Fitting a Minibinder to HypC

How does a small helical protein cover a surface where oily side chains lie beside exposed backbone and charged groups? It has to bury the hydrocarbon while finding hydrogen-bond partners for any polar atoms it cuts off from water. Our target, the [NiFe] hydrogenase maturation protein HypC from Desulfovibrionales, poses this problem across a helix, several strands and their loops.

The target sequence: MCLAIPVQVVEFLEEGMVRVRVGESQTFLTASTMLLPVPSKIGDFLIVHAGFALHVLTEEEAMSSLSALREIADALNAKGTLDA

The starting binder, 68 residues long: SSPAARARTIAILRAQIREIEQLIREAEKNVAAGKDEDVGGGLSDDQLVILYKVMLRIYEEMLEENLQ

This is the structural model for those sequences.
Amino acid sequence: MCLAIPVQVVEFLEEGMVRVRVGESQTFLTASTMLLPVPSKIGDFLIVHAGFALHVLTEEEAMSSLSALREIADALNAKGTLDA
Amino acid sequence: SSPAARARTIAILRAQIREIEQLIREAEKNVAAGKDEDVGGGLSDDQLVILYKVMLRIYEEMLEENLQ
């Protein structure tokens, strides 16, 4: 509903599933590609919602989104520090 | 809104909250293990925790509103 953090395909699994890395972190999840309009590739960035990949991002879109999300995280961290 | 629509919204929010809680736990585990210091242009695990906790709070507020 709100923030969508781009994920990157790192491994194909069985039955149309993929393992994806969230952002550039060490957190991974498994998503179904059954709703994607085109096949994904290793290294593709995706938008995932409720366990389903919904579309593929260009690298430029993904990097722009990750940059914006990093700025939001930094701002929230600074706010949380002040509130503590 | 109708009772049926509200019930469906509640079920969706609860499912999304569970998914986000699991992602937060995984990211926090990586932070504790010292894995969050990778160099890159993206998001570290501690930044993921921050972002997902905001999303969790929003969904929890929406859930509370629908339960009343």
């Amino acid at each position: 509903m709100c923030l969508a953090i781009p994920v990157q395909v790192v491994e194909f699994l069985e039955e149309g599933m993929v393992r994806v890395r969230v952002g550039e972190s060490q957190t991974f999840l498994t998503a179904s590609t059954m709703l994607l309009p085109v096949p994904s590739k290793i290294g593709d960035f995706l938008i995932v919602h409720a366990g389903f990949a919904l579309h593929v991002l260009t690298e430029e879109e993904a990097m722009s989104s990750l940059s914006a999300l990093r700025e939001i995280a930094d701002a929230l961290n600074a706010k949380g520090t002040l509130d503590a | 809104s109708s009772p049926a629509a509200r019930a469906r919204t509640i079920a969706i929010l609860r499912a999304q909250i569970r998914e986000i809680e699991q992602l937060i736990r995984e990211a926090e585990k990586n932070v504790a293990a010292g894995k969050d210091e990778d160099v890159g242009g993206g998001l570290s695990d501690d930044q993921l925790v921050i972002l997902y906790k905001v999303m969790l709070r929003i969904y929890e507020e929406m859930l509370e509103e629908n339960l009343q």

All structures here are computed, and each change in binding is a model's assessment of a variant's interface, with nothing measured. The binder meets HypC with two helices and their connecting loop. Each round alters the running best, initially the starting binder, and residues belong to the binder unless assigned to the target.

What does an aromatic ring do in helix 2, with p.Leu51Phe?

Result: The variant ranks lower. Leu51 nestles among target Leu3, Ile5, Leu69, Ile72 and Ala73, and a rigid ring may suit that hydrophobic pocket less well than a branched chain. The variant cannot be placed reliably, so its contacts are unknown.

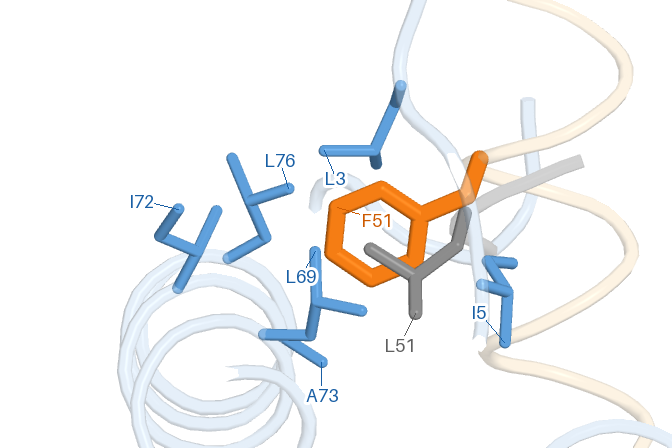
The p.Leu51Phe site, with the old side chain gray, the new one orange, and target Leu3, Ile5, Leu69, Ile72, Ala73 and Leu76 blue. These views use one predicted model apiece and draw its polar contacts as dashes; a bond that most other predictions lack is treated as absent in the text.

Suppose the loop trades a positive charge for hydrocarbon, as in p.Lys35Leu. What follows?

Result: The ranking is about the same, and the starting binder stays. Lysine rests against target Gln26, which leucine only grazes. Elsewhere, Glu26 leaves target Thr27 and Gly42 loses its backbone hydrogen bond to target Arg70, so these contacts appear dispensable.

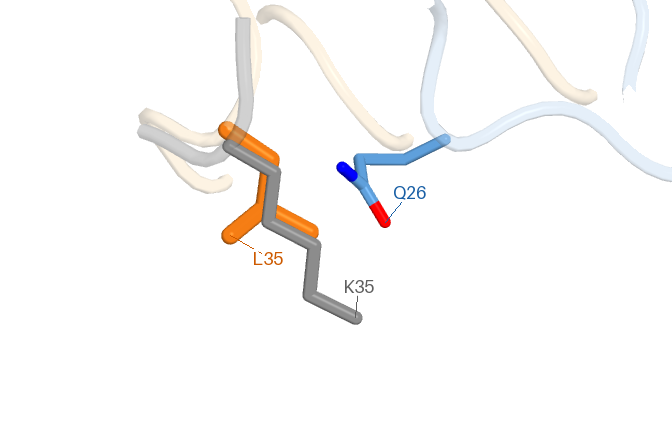
The p.Lys35Leu site beside target Gln26.

How does p.Asn30Gln/p.Gly42Glu fare, lengthening an amide in helix 1 and adding an acid to the loop?

Result: The pair is predicted to destabilize the complex. Asn30 hydrogen-bonds to target Thr27 and the backbone of target Gln26, while the Gly42 backbone bonds to target Arg70. A longer amide could overshoot, or the loop could need glycine's flexibility. The variant has no dependable pose, and neither substitution can be singled out.

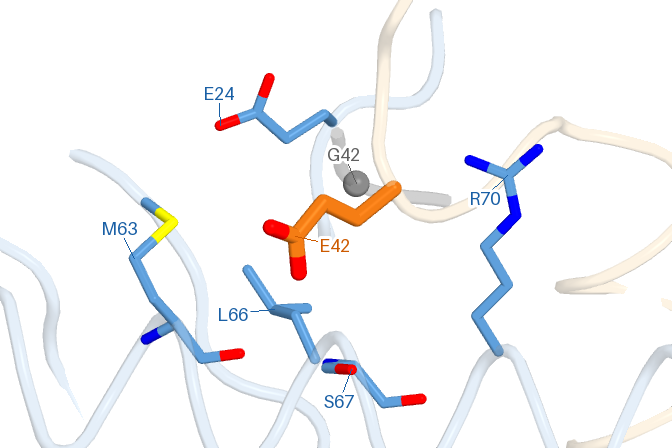
The p.Gly42Glu site with target Glu24, Met63, Leu66, Ser67 and Arg70.

What about a larger hydrophobic residue in the loop, p.Leu43Phe?

Result: It ranks lower. Leu43 does two jobs, pairing its backbone with that of target Ser25 and laying its side chain against target Leu66, Leu69 and Arg70. A ring may be hard to accommodate in that arrangement, although the variant's placement is too uncertain to tell.

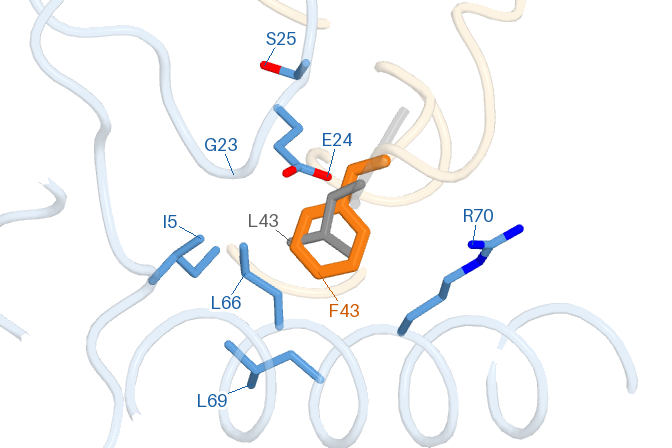
The p.Leu43Phe site among target residues including Ser25, Leu66, Leu69 and Arg70.

What happens when p.Asp45Arg reverses a charge early in helix 2?

Result: The prediction is a strongly destabilized complex. Asp45 hydrogen-bonds to the backbone of target Gln26 and Thr27, and to that threonine's side chain. A short carboxylate readily accepts such bonds, whereas arginine is a long donor. That mismatch is the likely cause, though no trustworthy pose emerges.

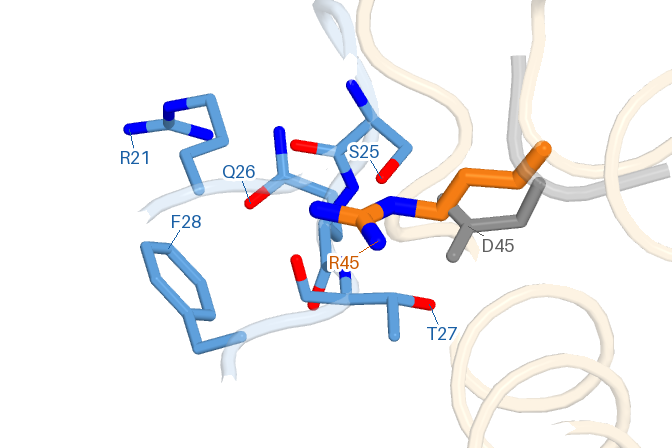
The p.Asp45Arg variant laid onto the earlier pose, with target Arg21, Ser25, Gln26, Thr27 and Phe28.

Farther along helix 2, what comes of removing a ring with p.Tyr59Ser?

Result: The ranking hardly moves, and tyrosine is retained. Tyr59 only brushes target Cys2, and serine finds no lasting partner, consistent with a peripheral position. Among other shifts, the Leu43 backbone switches its hydrogen bond from target Ser25 to target Gly23.

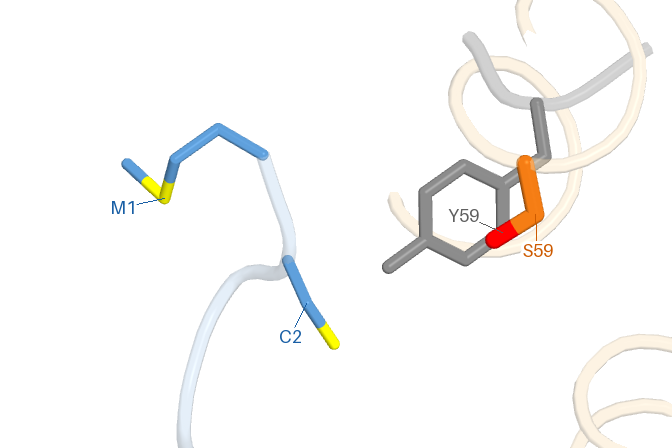
The p.Tyr59Ser site with target Met1 and Cys2.

And if p.Asp38Ala trims a loop acid to a methyl group?

Result: This ranks higher and becomes the running best. Asp38 has no consistent target partner, and alanine just reaches target Glu24. Removing a negative charge near that glutamate plausibly eases repulsion. A few contacts elsewhere disappear, including the Gly42 bond to target Arg70, so a better ranking need not mean more contacts.

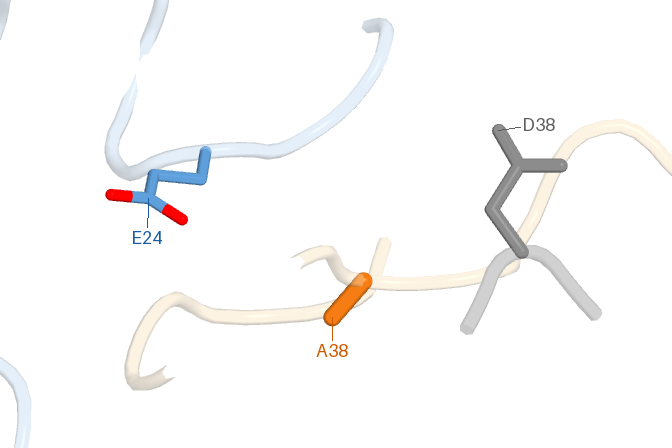
The p.Asp38Ala site near target Glu24, with the old binder laid onto the new pose.

What does an added amide in helix 1, p.Ala27Asn, bring?

Result: The design ranks lower. Alanine lightly touches target Thr27, and asparagine forms a hydrogen bond to it. However, Asp45 loses its bond to that threonine's backbone, and Tyr52 comes off target Val22. The new bond seems to come at the expense of a better arrangement.

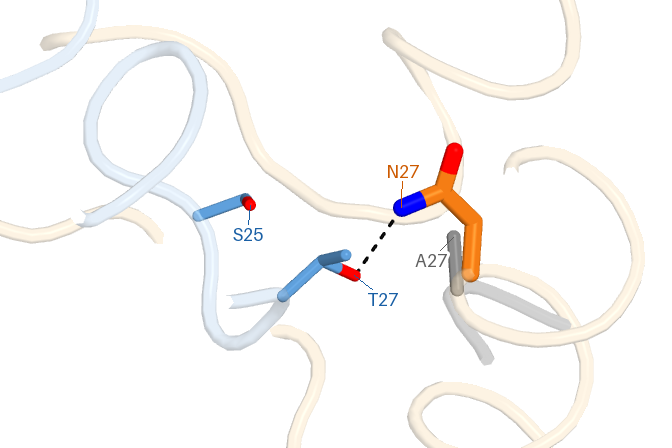
The p.Ala27Asn site with target Ser25 and Thr27.

Where would you rank p.Val54Ala/p.Ile58Met, which reshapes two hydrophobic residues in helix 2?

Result: Lower than the running best. Position 54 skims target Leu76 either way, while position 58 gives up a faint contact with target Met1. Tyr52 again leaves target Val22, but these small changes do not clearly explain the outcome.

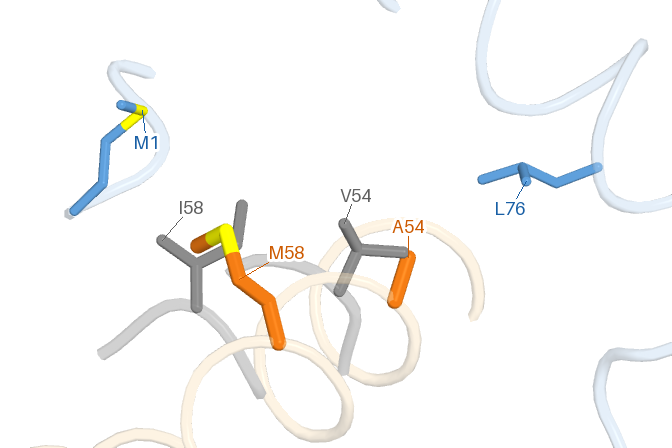
The p.Val54Ala/p.Ile58Met sites with target Met1 and Leu76.

How does the loop respond to p.Gly41Pro/p.Leu43His?

Result: The variant ranks far lower and has no reliable pose. Gly41 lies at the fringe of target Glu24, Leu66 and Arg70, while Leu43 leans on the target helix. Proline restricts the backbone and histidine brings polarity to an oily patch, so either or both could be responsible.

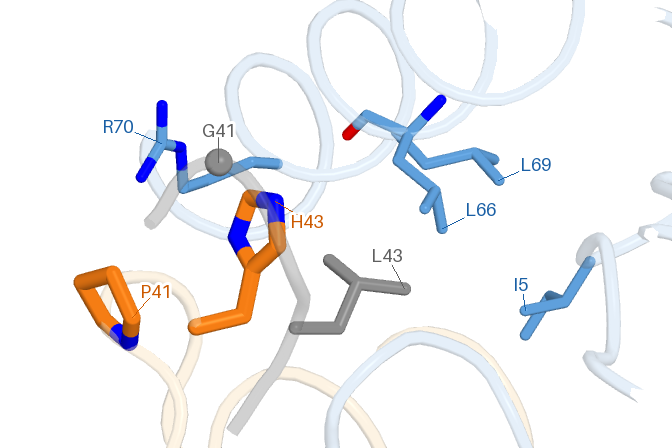
The p.Gly41Pro/p.Leu43His variant laid onto the earlier pose, with target Ile5, Leu66, Leu69 and Arg70.

What is the effect of one carbon fewer in helix 1, with p.Leu23Val?

Result: It is predicted to stabilize the complex greatly, and joins Ala38 in the running best. Both side chains sit against target Leu29, but with valine present, Glu19 and Gln22 also settle onto that leucine. The shorter side chain may let this stretch of helix fit more closely against the target strand.

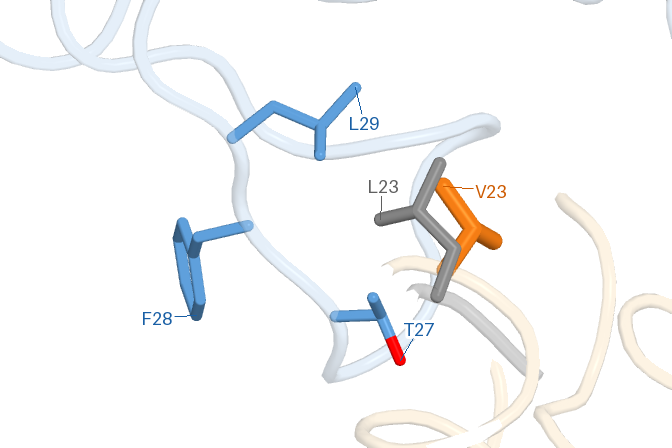
The p.Leu23Val site with target Thr27, Phe28 and Leu29.

What of p.Glu19Trp/p.Glu37Lys, a large ring in helix 1 together with a charge reversal in the loop?

Result: The pair ranks higher, and both are carried forward. Glu19 contacts target Leu29 and hydrogen-bonds to the backbone of target Ala50 and Gly51. Tryptophan gives up those bonds and spreads over target Leu29, Ala31, Val48 and Gly51. Position 37 keeps its backbone bond to target Gln26, and Asp45 recovers a bond to the backbone of target Thr27. Covering the hydrophobic patch is an attractive explanation, but this round cannot apportion the credit.

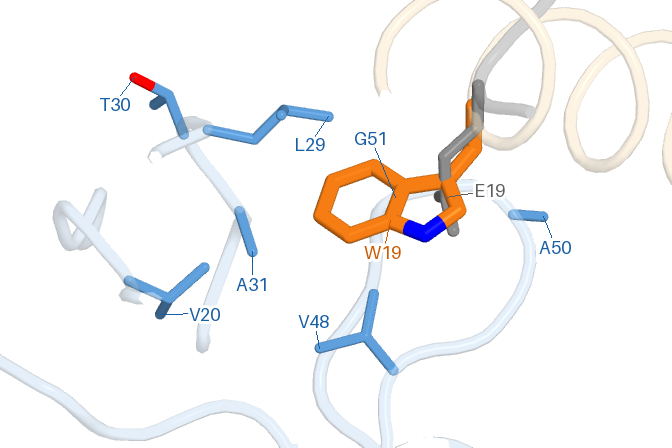
The p.Glu19Trp site with target residues including Leu29, Ala31, Val48, Ala50 and Gly51.

How does an aromatic residue compare at that loop position, in p.Lys37Tyr?

Result: The two rank about level, so lysine stays. The backbone hydrogen bond to target Gln26 gives way to packing against the same residue, perhaps an even trade.

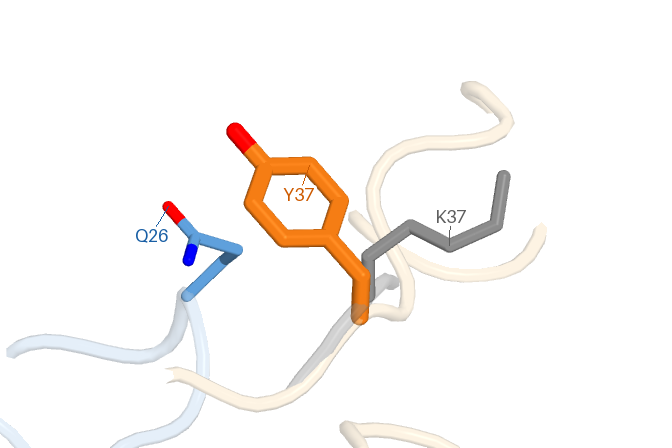
The p.Lys37Tyr site beside target Gln26.

What do a smaller ring and a neutralized acid do to helix 1, in p.Trp19Phe/p.Glu26Gln?

Result: Together they are predicted to destabilize the complex. Phenylalanine keeps target Leu29, Val48 and Gly51, but exchanges target Ala31 for target Ala50. Gln26 settles against target Thr27, which the glutamate only grazes. Either substitution could account for the drop.

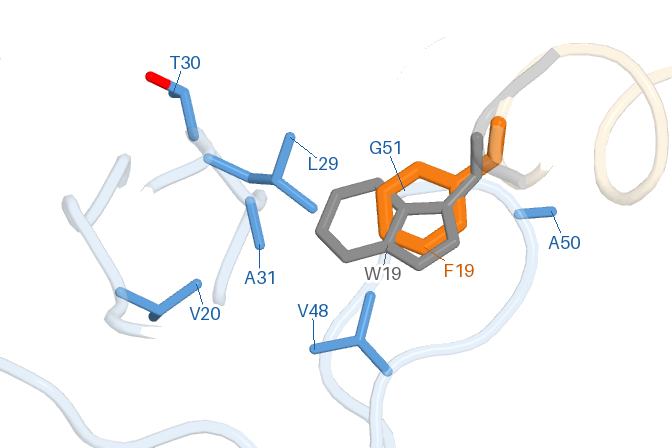
The p.Trp19Phe site in the double variant, with target residues including Leu29, Ala31, Val48 and Ala50.

What, then, does p.Trp19Phe do alone?

Result: It also ranks lower, so Trp19 remains. The ring makes the same exchange of partners, while Ala15 loses target Ala50 and Leu43 gains target Ile5. The smaller ring is enough to cause a drop, which suggests that tryptophan's reach toward target Ala31 matters.

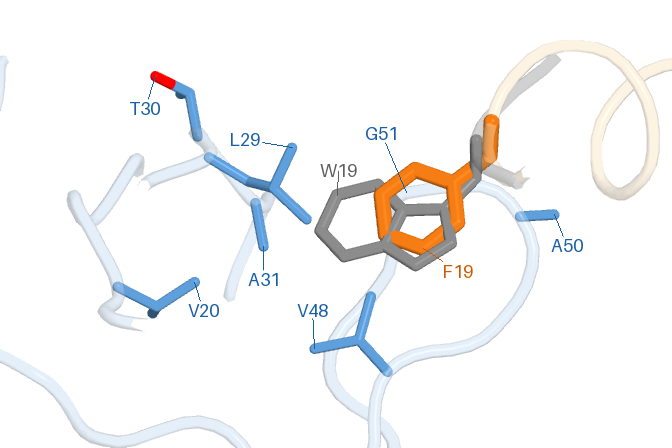
The single p.Trp19Phe substitution, with target residues including Leu29, Ala31, Val48 and Gly51.

What if helix 2 sheds two polar groups through p.Gln47Val/p.Tyr52Phe?

Result: The design ranks much lower. Gln47 lies on target Ala73 and hydrogen-bonds to target Asp74, whereas valine loses the bond and scarcely reaches the alanine. Phe52 keeps tyrosine's contacts with target Ile5 and Val22. Suspicion falls on position 47, but it is not tested alone, and the binder's loop contacts shift too.

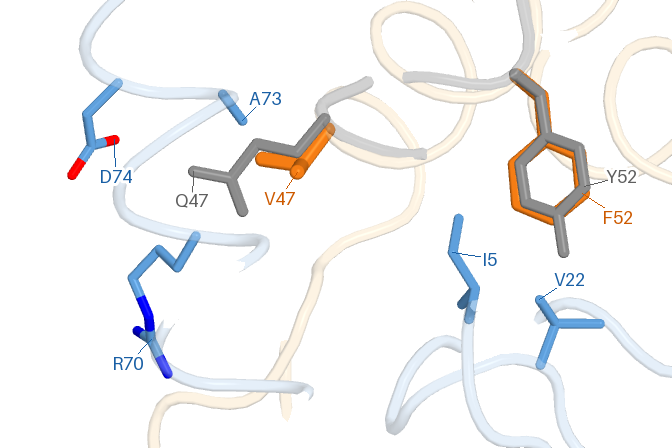
The p.Gln47Val/p.Tyr52Phe sites with target Ile5, Val22, Arg70, Ala73 and Asp74.

How does a new ring in each helix fare, with p.Glu26Tyr/p.Leu51Phe?

Result: The combination ranks lower and is dropped. Tyr26 turns a glancing contact with target Leu29 into packing, Phe51 occupies the leucine's pocket but misses target Leu3, and Leu48 loses target Thr27. This agrees with the earlier result for p.Leu51Phe alone and leaves the tyrosine's own effect unresolved.

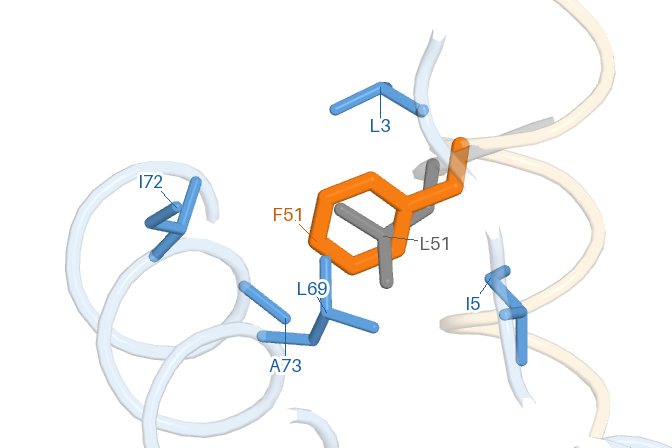
The p.Leu51Phe site with target Leu3, Ile5, Leu69, Ile72 and Ala73.

The best design overall carries p.Glu19Trp/p.Leu23Val/p.Glu37Lys/p.Asp38Ala. It ranks far higher than the start, and its interface is predicted with confidence.

Its sequence: SSPAARARTIAILRAQIRWIEQVIREAEKNVAAGKDKAVGGGLSDDQLVILYKVMLRIYEEMLEENLQ

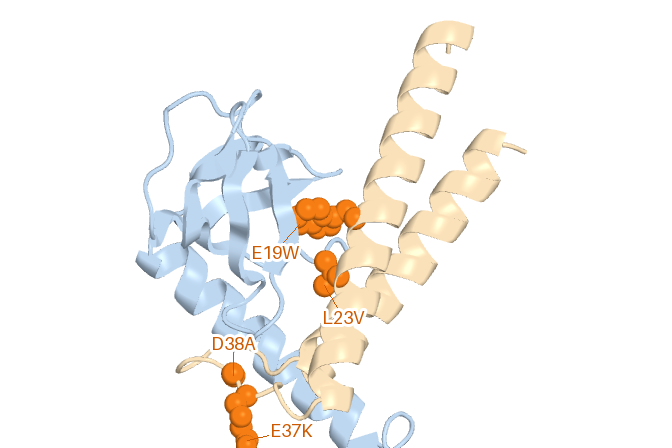
The whole final complex, with the target pale blue, the binder pale orange and the side chains that differ from the start as orange spheres.

So what does HypC want from a binder? Along helix 1, the predictions favor a broad tryptophan at 19 over target Leu29, Ala31 and Val48, with a compact valine at 23. Against the target helix, they favor leucine at 43 and 51. For polar contacts, they favor a short hydrogen-bond acceptor, Asp45, facing target Gln26 and Thr27, and probably a glutamine at 47 reaching target Asp74. Near target Glu24, a small neutral residue at 38 is preferred to an acid.

Positions 35, 37 and 59 tolerate the alternatives tried. The predictions argue against phenylalanine at 19, 43 or 51, arginine at 45, asparagine at 27, and proline at 41 combined with histidine at 43.